Fitting an antibody to a CopG-like ribbon-helix-helix protein

How does an antibody grip a surface where acidic and basic side chains crowd together, so that a charge drawn to one may be repelled by its neighbour? That is the problem posed by our target, a CopG-like ribbon-helix-helix domain-containing protein.

Target sequence: MAAAKTTTLTFRIEPNIKEALCTAADRDHRSIANMVAVMIREHCARGGIPIQDKQAAKEPEAVKPKPRKR

Starting antibody Fv: VH: EVKLLESGPGLVAPSESLSITCTISGFSITKSIVSWIRQPPGKGLEWLGVISAKGYKLFNSLFKSRLSITRDNSKSQVFLEMDSLQTDDTAMYYCAKQGQDDEMEYWGQGTSVTVSS VL: EIVMTQSPKFMSTSIGDRVNITCKATQNIFYLITWYQQKPGQSPQALIFLESIRFTGVPARFTGSGSGTDFTLTINNVKSEDLADYFCLQVYQSERTFGSGTKLEIK

Nothing here is measured; all structures and outcomes are computed predictions. H: and L: mark the antibody's heavy and light chains, target residues have no prefix, and numbering runs sequentially along each chain.

Do H:Tyr56→Leu, L:Phe30→Tyr and L:Glu51→Ile together favour or disfavour binding? Prediction: they disfavour it. Originally H:Tyr56 rests against Thr23 and Arg27, L:Phe30 lies on Arg41, and L:Glu51 touches Met1 and hydrogen-bonds to the Ala2 backbone. The variant cannot be placed reliably on the target, so the cause stays open.

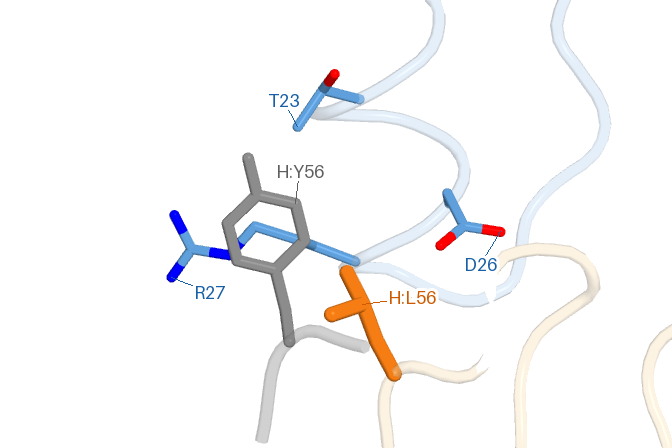
H:Tyr56→Leu near Thr23, Asp26 and Arg27, with the old side chain gray, the new one orange and target residues blue. Here and below, any dashes link polar atoms that lie close in one sampled model; the text follows the consensus of the predictions, so the two can differ.

How would H:Ser52→Asp with L:Ser94→Arg change the interaction? Prediction: they would weaken it. These serines hydrogen-bond to Asp26 and Asp28 respectively. No dependable arrangement emerges for the variant, though replacing a hydroxyl beside Asp26 with a carboxylate is a plausible cost. We keep the starting design.

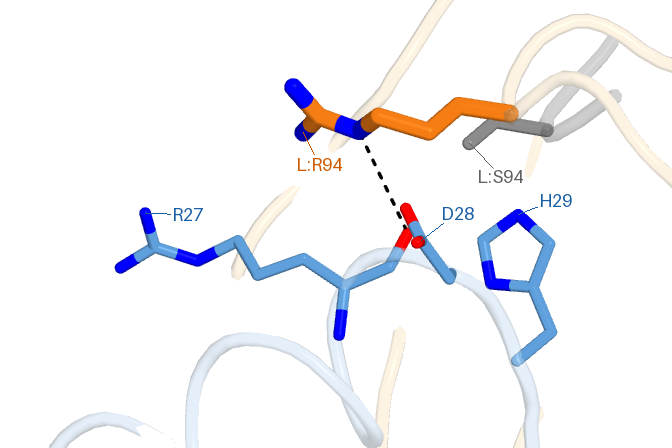
L:Ser94→Arg near Arg27, Asp28 and His29.

Is the L:Tyr31→Asn variant likely to gain or lose affinity? Prediction: likely to gain. In CDR-L1, a ring lying against Ala2 and Arg41 gives way to a small amide that hydrogen-bonds to Arg41. The antibody shifts, and H:Gln100 gains a backbone hydrogen bond with Ser31. Arg41 may prefer a polar partner here. This becomes the best design so far.

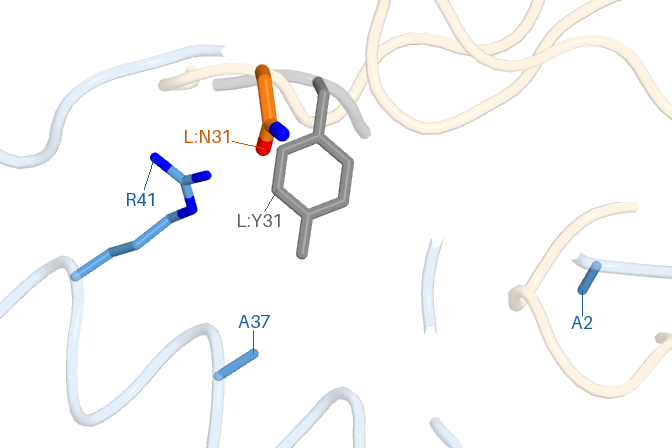
L:Tyr31→Asn near Ala2, Ala37 and Arg41.

In which direction do H:Lys54→Arg, H:Tyr56→Asn and H:Gln98→Asn shift affinity? Prediction: neither; it is likely unchanged. H:Arg54 keeps the salt bridge to Glu19 and adds contact with Cys22, while H:Asn56 trades ring packing for a hydrogen bond to Asp26. However, the shorter H:Asn98 lets go of the His29 backbone, and H:Asp101 loses its salt bridge to Lys5. Gains and losses may cancel, and none of the three is kept.

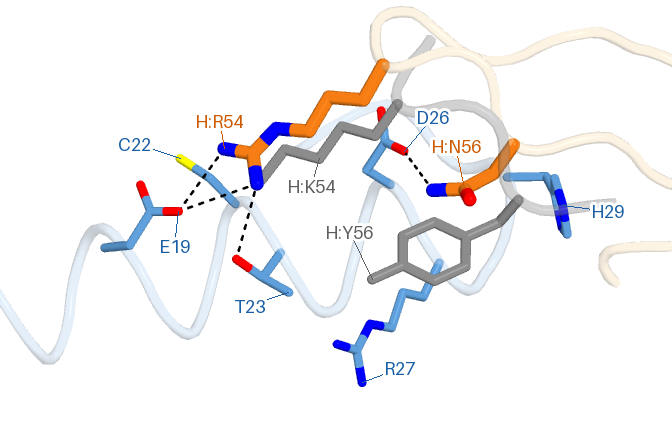
H:Lys54→Arg and H:Tyr56→Asn near Glu19, Cys22, Asp26 and Arg27.

Is H:Gln100→Glu with L:Leu32→Phe a gain, a loss or neutral for binding? Prediction: a gain. Where L:Leu32 only grazes Val38, the larger ring covers Ala37, Val38 and Arg41, plausibly burying more nonpolar helix surface. H:Glu100 loses the backbone bond with Ser31 and makes only glancing contacts. Both substitutions are carried forward.

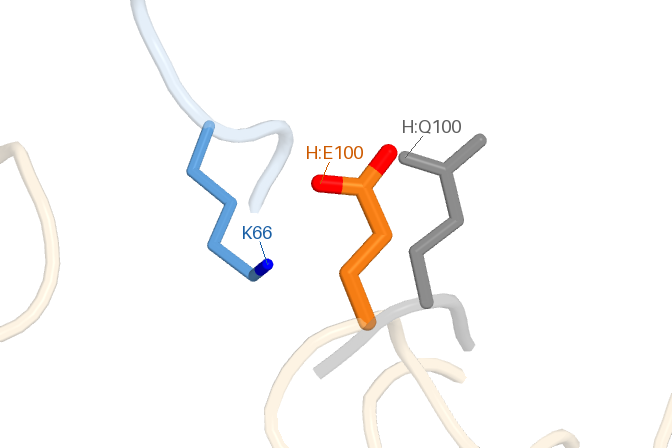
H:Gln100→Glu, shown with Lys66.

Does H:Ser52→Glu favour or disfavour binding? Prediction: it disfavours it. A hydrogen bond to Asp26 is replaced by two negative charges close together. Although H:Lys54 gains a salt bridge to Asp26, it loses its bond to Thr23, and both it and H:Ala53 lose backbone bonds to Asp26. The small serine appears to support this whole CDR-H2 network.

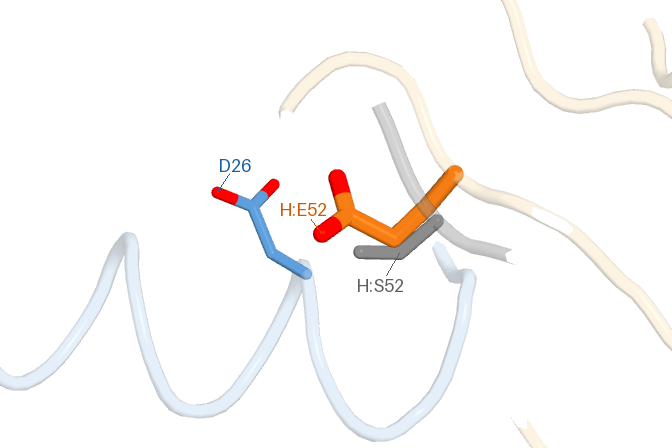
H:Ser52→Glu beside Asp26.

How would H:Tyr106→His, L:Ile53→Leu and L:Ser94→His change the interaction? Prediction: they likely wouldn't. L:Leu53 extends contact from Ala4 to Ala2 and Ala3, and L:His94 exchanges a backbone bond with His29 for a hydrogen bond to Asp28, perhaps an even trade. Neither residue at H:106 engages the target steadily. The best design so far stands.

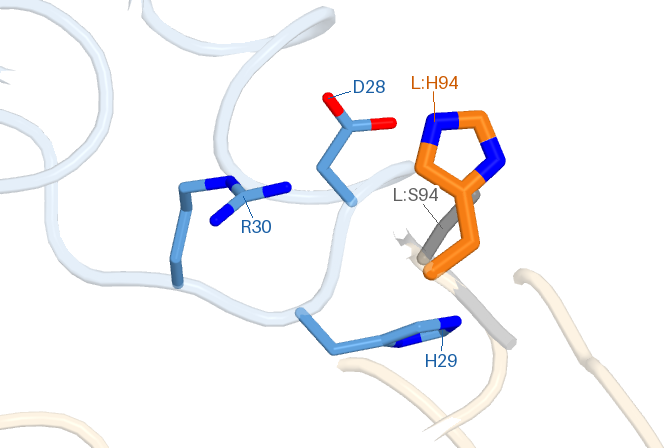
L:Ser94→His near Asp28, His29 and Arg30.

Is a variant with H:Tyr106→Trp, L:Asn31→Asp and L:Phe55→Pro likely to gain or lose affinity? Prediction: likely neither. L:Asp31 forms salt bridges with Arg41 and Lys54 in place of the amide's hydrogen bond, while the other two positions stay out of lasting contact. The cost of stripping water from these charges may offset their attraction. We keep L:Asn31.

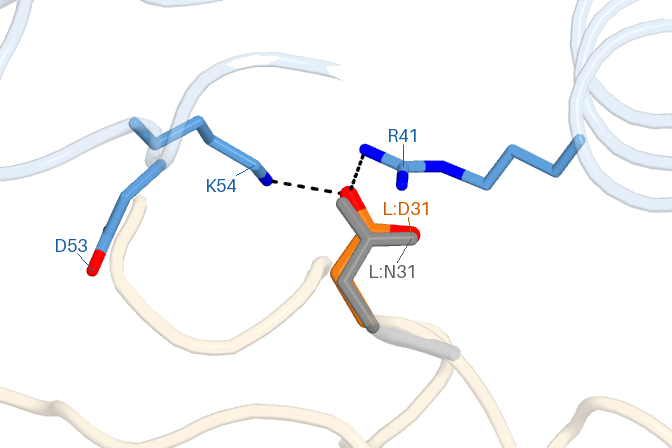
L:Asn31→Asp near the target's Arg41, Asp53 and Lys54.

Which way do H:Tyr56→Leu, H:Glu100→Asp and L:Phe30→Tyr move affinity? Prediction: downward. H:Leu56 still meets Arg27 but no longer Thr23. H:Asp100 remains peripheral, and L:Tyr30 covers Arg41, Glu42 and Ala45 just as phenylalanine does. Lost packing or the added hydroxyl could be responsible; this trial cannot separate them.

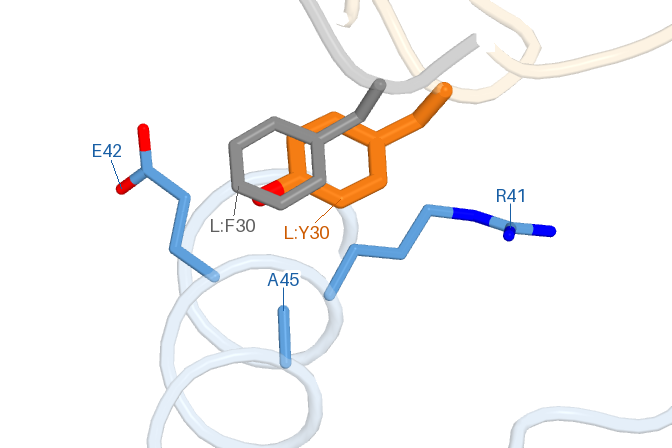
L:Phe30→Tyr near Arg41, Glu42 and Ala45.

Is the reversal H:Glu100→Gln a gain, a loss or neutral? Prediction: neutral. Glutamine replaces glancing contacts with the backbone bond to Ser31, to no clear benefit. Because this variant retains L:Phe32, we can infer that the ring accounts for the earlier gain. H:Glu100 stays.

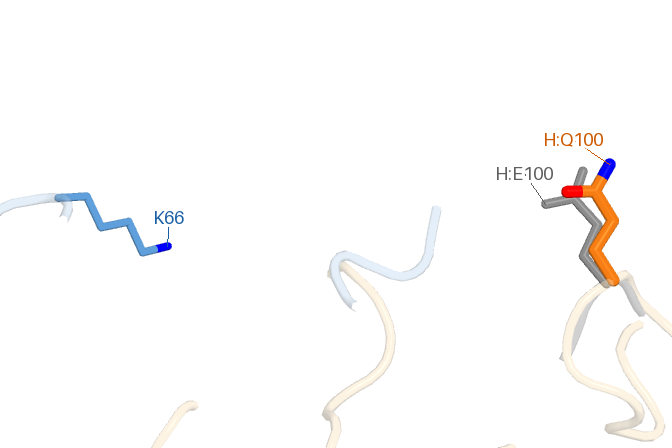
H:Glu100→Gln, shown with Lys66.

Does H:Glu105→Trp favour or disfavour binding? Prediction: it does neither. This CDR-H3 position has no stable contact before or after. The antibody shifts, losing the H:Lys54 bond to Thr23 and L:Ser94 packing against Asp28, without evident cost. The tryptophan is not kept.

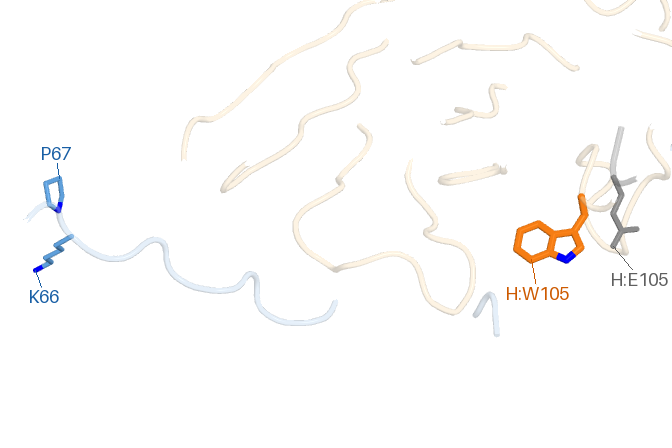
H:Glu105→Trp, shown with Lys66 and Pro67.

How would H:Lys54→Arg, H:Tyr56→Asn and L:Ile53→Phe change the interaction? Prediction: they would strengthen it. H:Arg54 adds Cys22 while holding Glu19, Thr23 and Asp26. H:Asn56 gives up Thr23, keeps Arg27, and gains a hydrogen bond to Asp26 and a backbone bond with His29. L:Phe53 lies on Ala4 as isoleucine does, now joined by framework residue L:Phe49, while CDR-L3 contacts around His29 and Arg30 rearrange. Unlike the earlier trial of this heavy-chain pair, this one retains H:Gln98, which may matter, but no single substitution can take the credit. All three enter the best design so far.

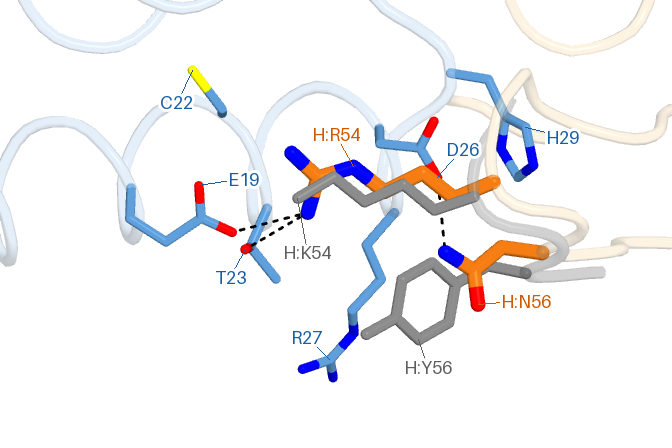
H:Lys54→Arg and H:Tyr56→Asn near Glu19, Cys22, Thr23, Asp26, Arg27 and His29.

Is a variant with H:Lys57→Thr, H:Leu58→Lys and H:Asp101→Ser likely to gain or lose affinity? Prediction: affinity probably holds. Positions H:57 and H:58 only brush His29 either way. H:Ser101 gives up the Lys5 salt bridge for a backbone bond with Asn34, which may compensate. None is carried forward.

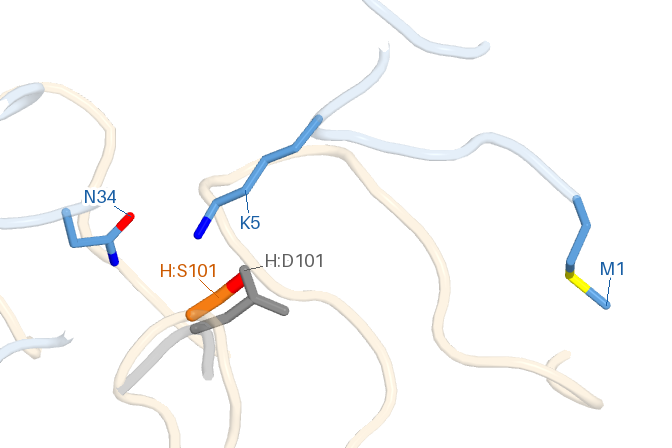
H:Asp101→Ser near Met1, Lys5 and Asn34.

In which direction do H:Arg54→Lys, L:Phe49→Ile and L:Tyr92→Trp shift affinity? Prediction: it likely drops. H:Lys54 keeps Glu19 but loses Cys22 and Thr23, and L:Ile49 hardly reaches Ala4. L:Trp92 preserves packing against Val38 and Glu42 but, lacking tyrosine's hydroxyl, loses the hydrogen bond to Glu42. Any of these could contribute.

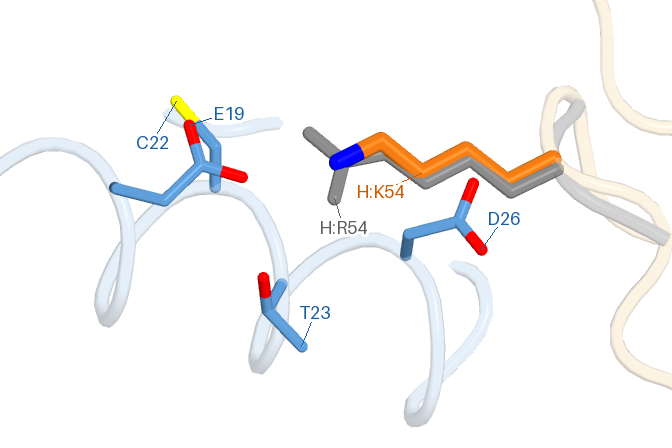
H:Arg54→Lys near Glu19, Cys22, Thr23 and Asp26.

Is H:Leu58→Lys with H:Asp101→Ser a gain, a loss or neutral? Prediction: neutral. The Lys5 salt bridge again yields to a backbone bond with Asn34, and H:58 still only skims His29. That salt bridge seems replaceable, but the best design so far is unchanged.

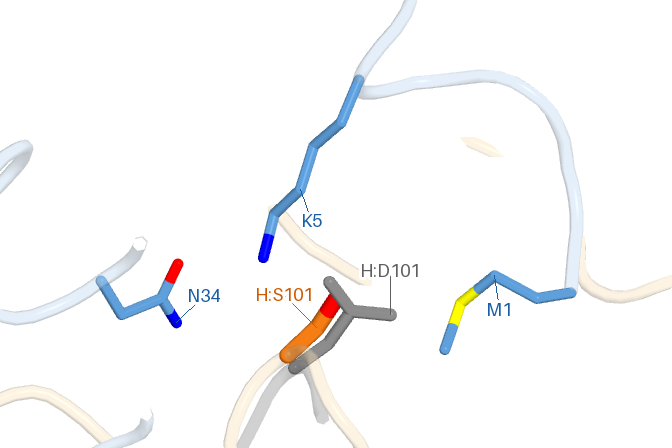
H:Asp101→Ser, shown with Met1, Lys5 and Asn34.

Do H:Ser52→Ile and L:Leu50→Val favour or disfavour binding? Prediction: they strongly disfavour it. H:Ile52 presses against Asp26 and His29 with no hydroxyl to offer. H:Ala53 loses its backbone bond to Asp26, and H:Arg54 gains a salt bridge there but leaves Cys22 and Thr23. L:Val50 settles against Ala4, which leucine only grazes. The resemblance to H:Ser52→Glu points to the isoleucine, though it is not tested alone.

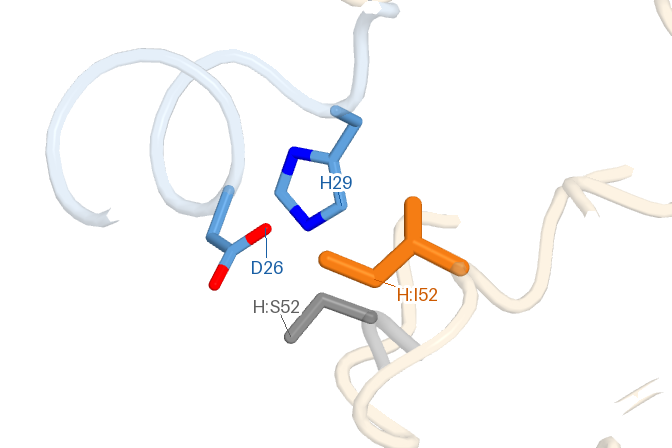
H:Ser52→Ile near Asp26 and His29.

How would H:Leu58→Lys alone change the interaction? Prediction: it likely wouldn't. Both side chains scarcely reach His29, so the added charge probably stays in water. Leucine remains.

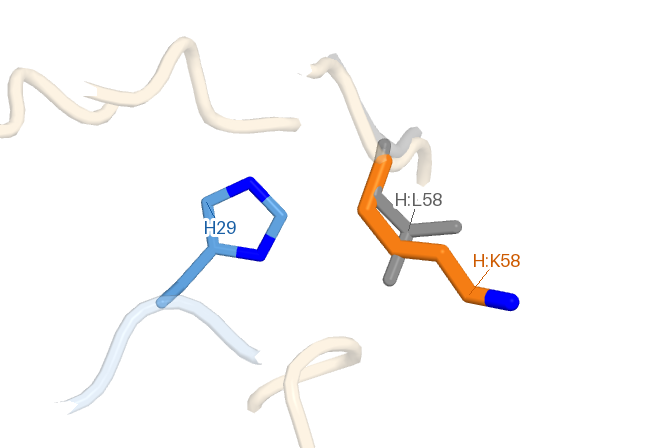
H:Leu58→Lys near His29.

The best design overall carries H:Lys54→Arg, H:Tyr56→Asn, H:Gln100→Glu, L:Tyr31→Asn, L:Leu32→Phe and L:Ile53→Phe. It is predicted to bind far better than the starting design, with a confidently modelled interface.

Final sequence: VH: EVKLLESGPGLVAPSESLSITCTISGFSITKSIVSWIRQPPGKGLEWLGVISARGNKLFNSLFKSRLSITRDNSKSQVFLEMDSLQTDDTAMYYCAKQGEDDEMEYWGQGTSVTVSS VL: EIVMTQSPKFMSTSIGDRVNITCKATQNIFNFITWYQQKPGQSPQALIFLESFRFTGVPARFTGSGSGTDFTLTINNVKSEDLADYFCLQVYQSERTFGSGTKLEIK

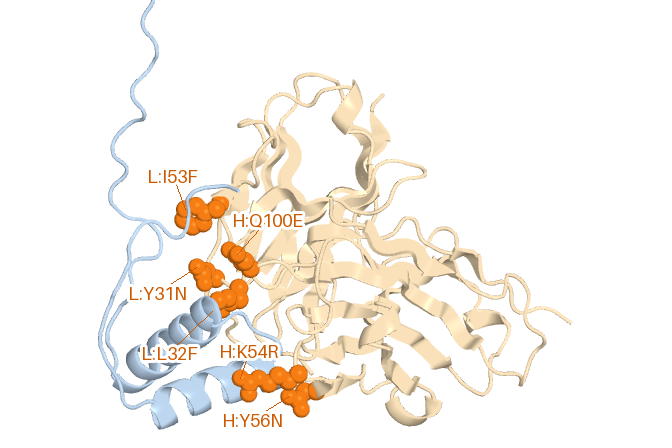
The final complex, with the target pale blue, the antibody pale orange and side chains that differ from the start as orange spheres.

What, then, does this target want? Around Asp26, the predictions favour a hydrogen-bond network built on a small donor, serine, at H:52. Arginine at H:54, reaching Glu19, Cys22 and Thr23, and asparagine at H:56 are favoured as a set with L:Phe53 over Ala4. On the helix bearing Val38 and Arg41, they favour an aromatic ring at L:32 and a small hydrogen-bond acceptor at L:31. The favoured design also keeps L:Tyr92 bonded to Glu42, H:Gln98 and L:Arg96 to the His29 backbone, and H:Asp102 to Ser31 and Asn34.

The predictions argue against acidic or bulky side chains at H:52 and, less certainly, against pairing H:Leu56 with L:Tyr30. They show little to gain from the substitutions tried at the peripheral positions H:58, H:100, H:105 and H:106.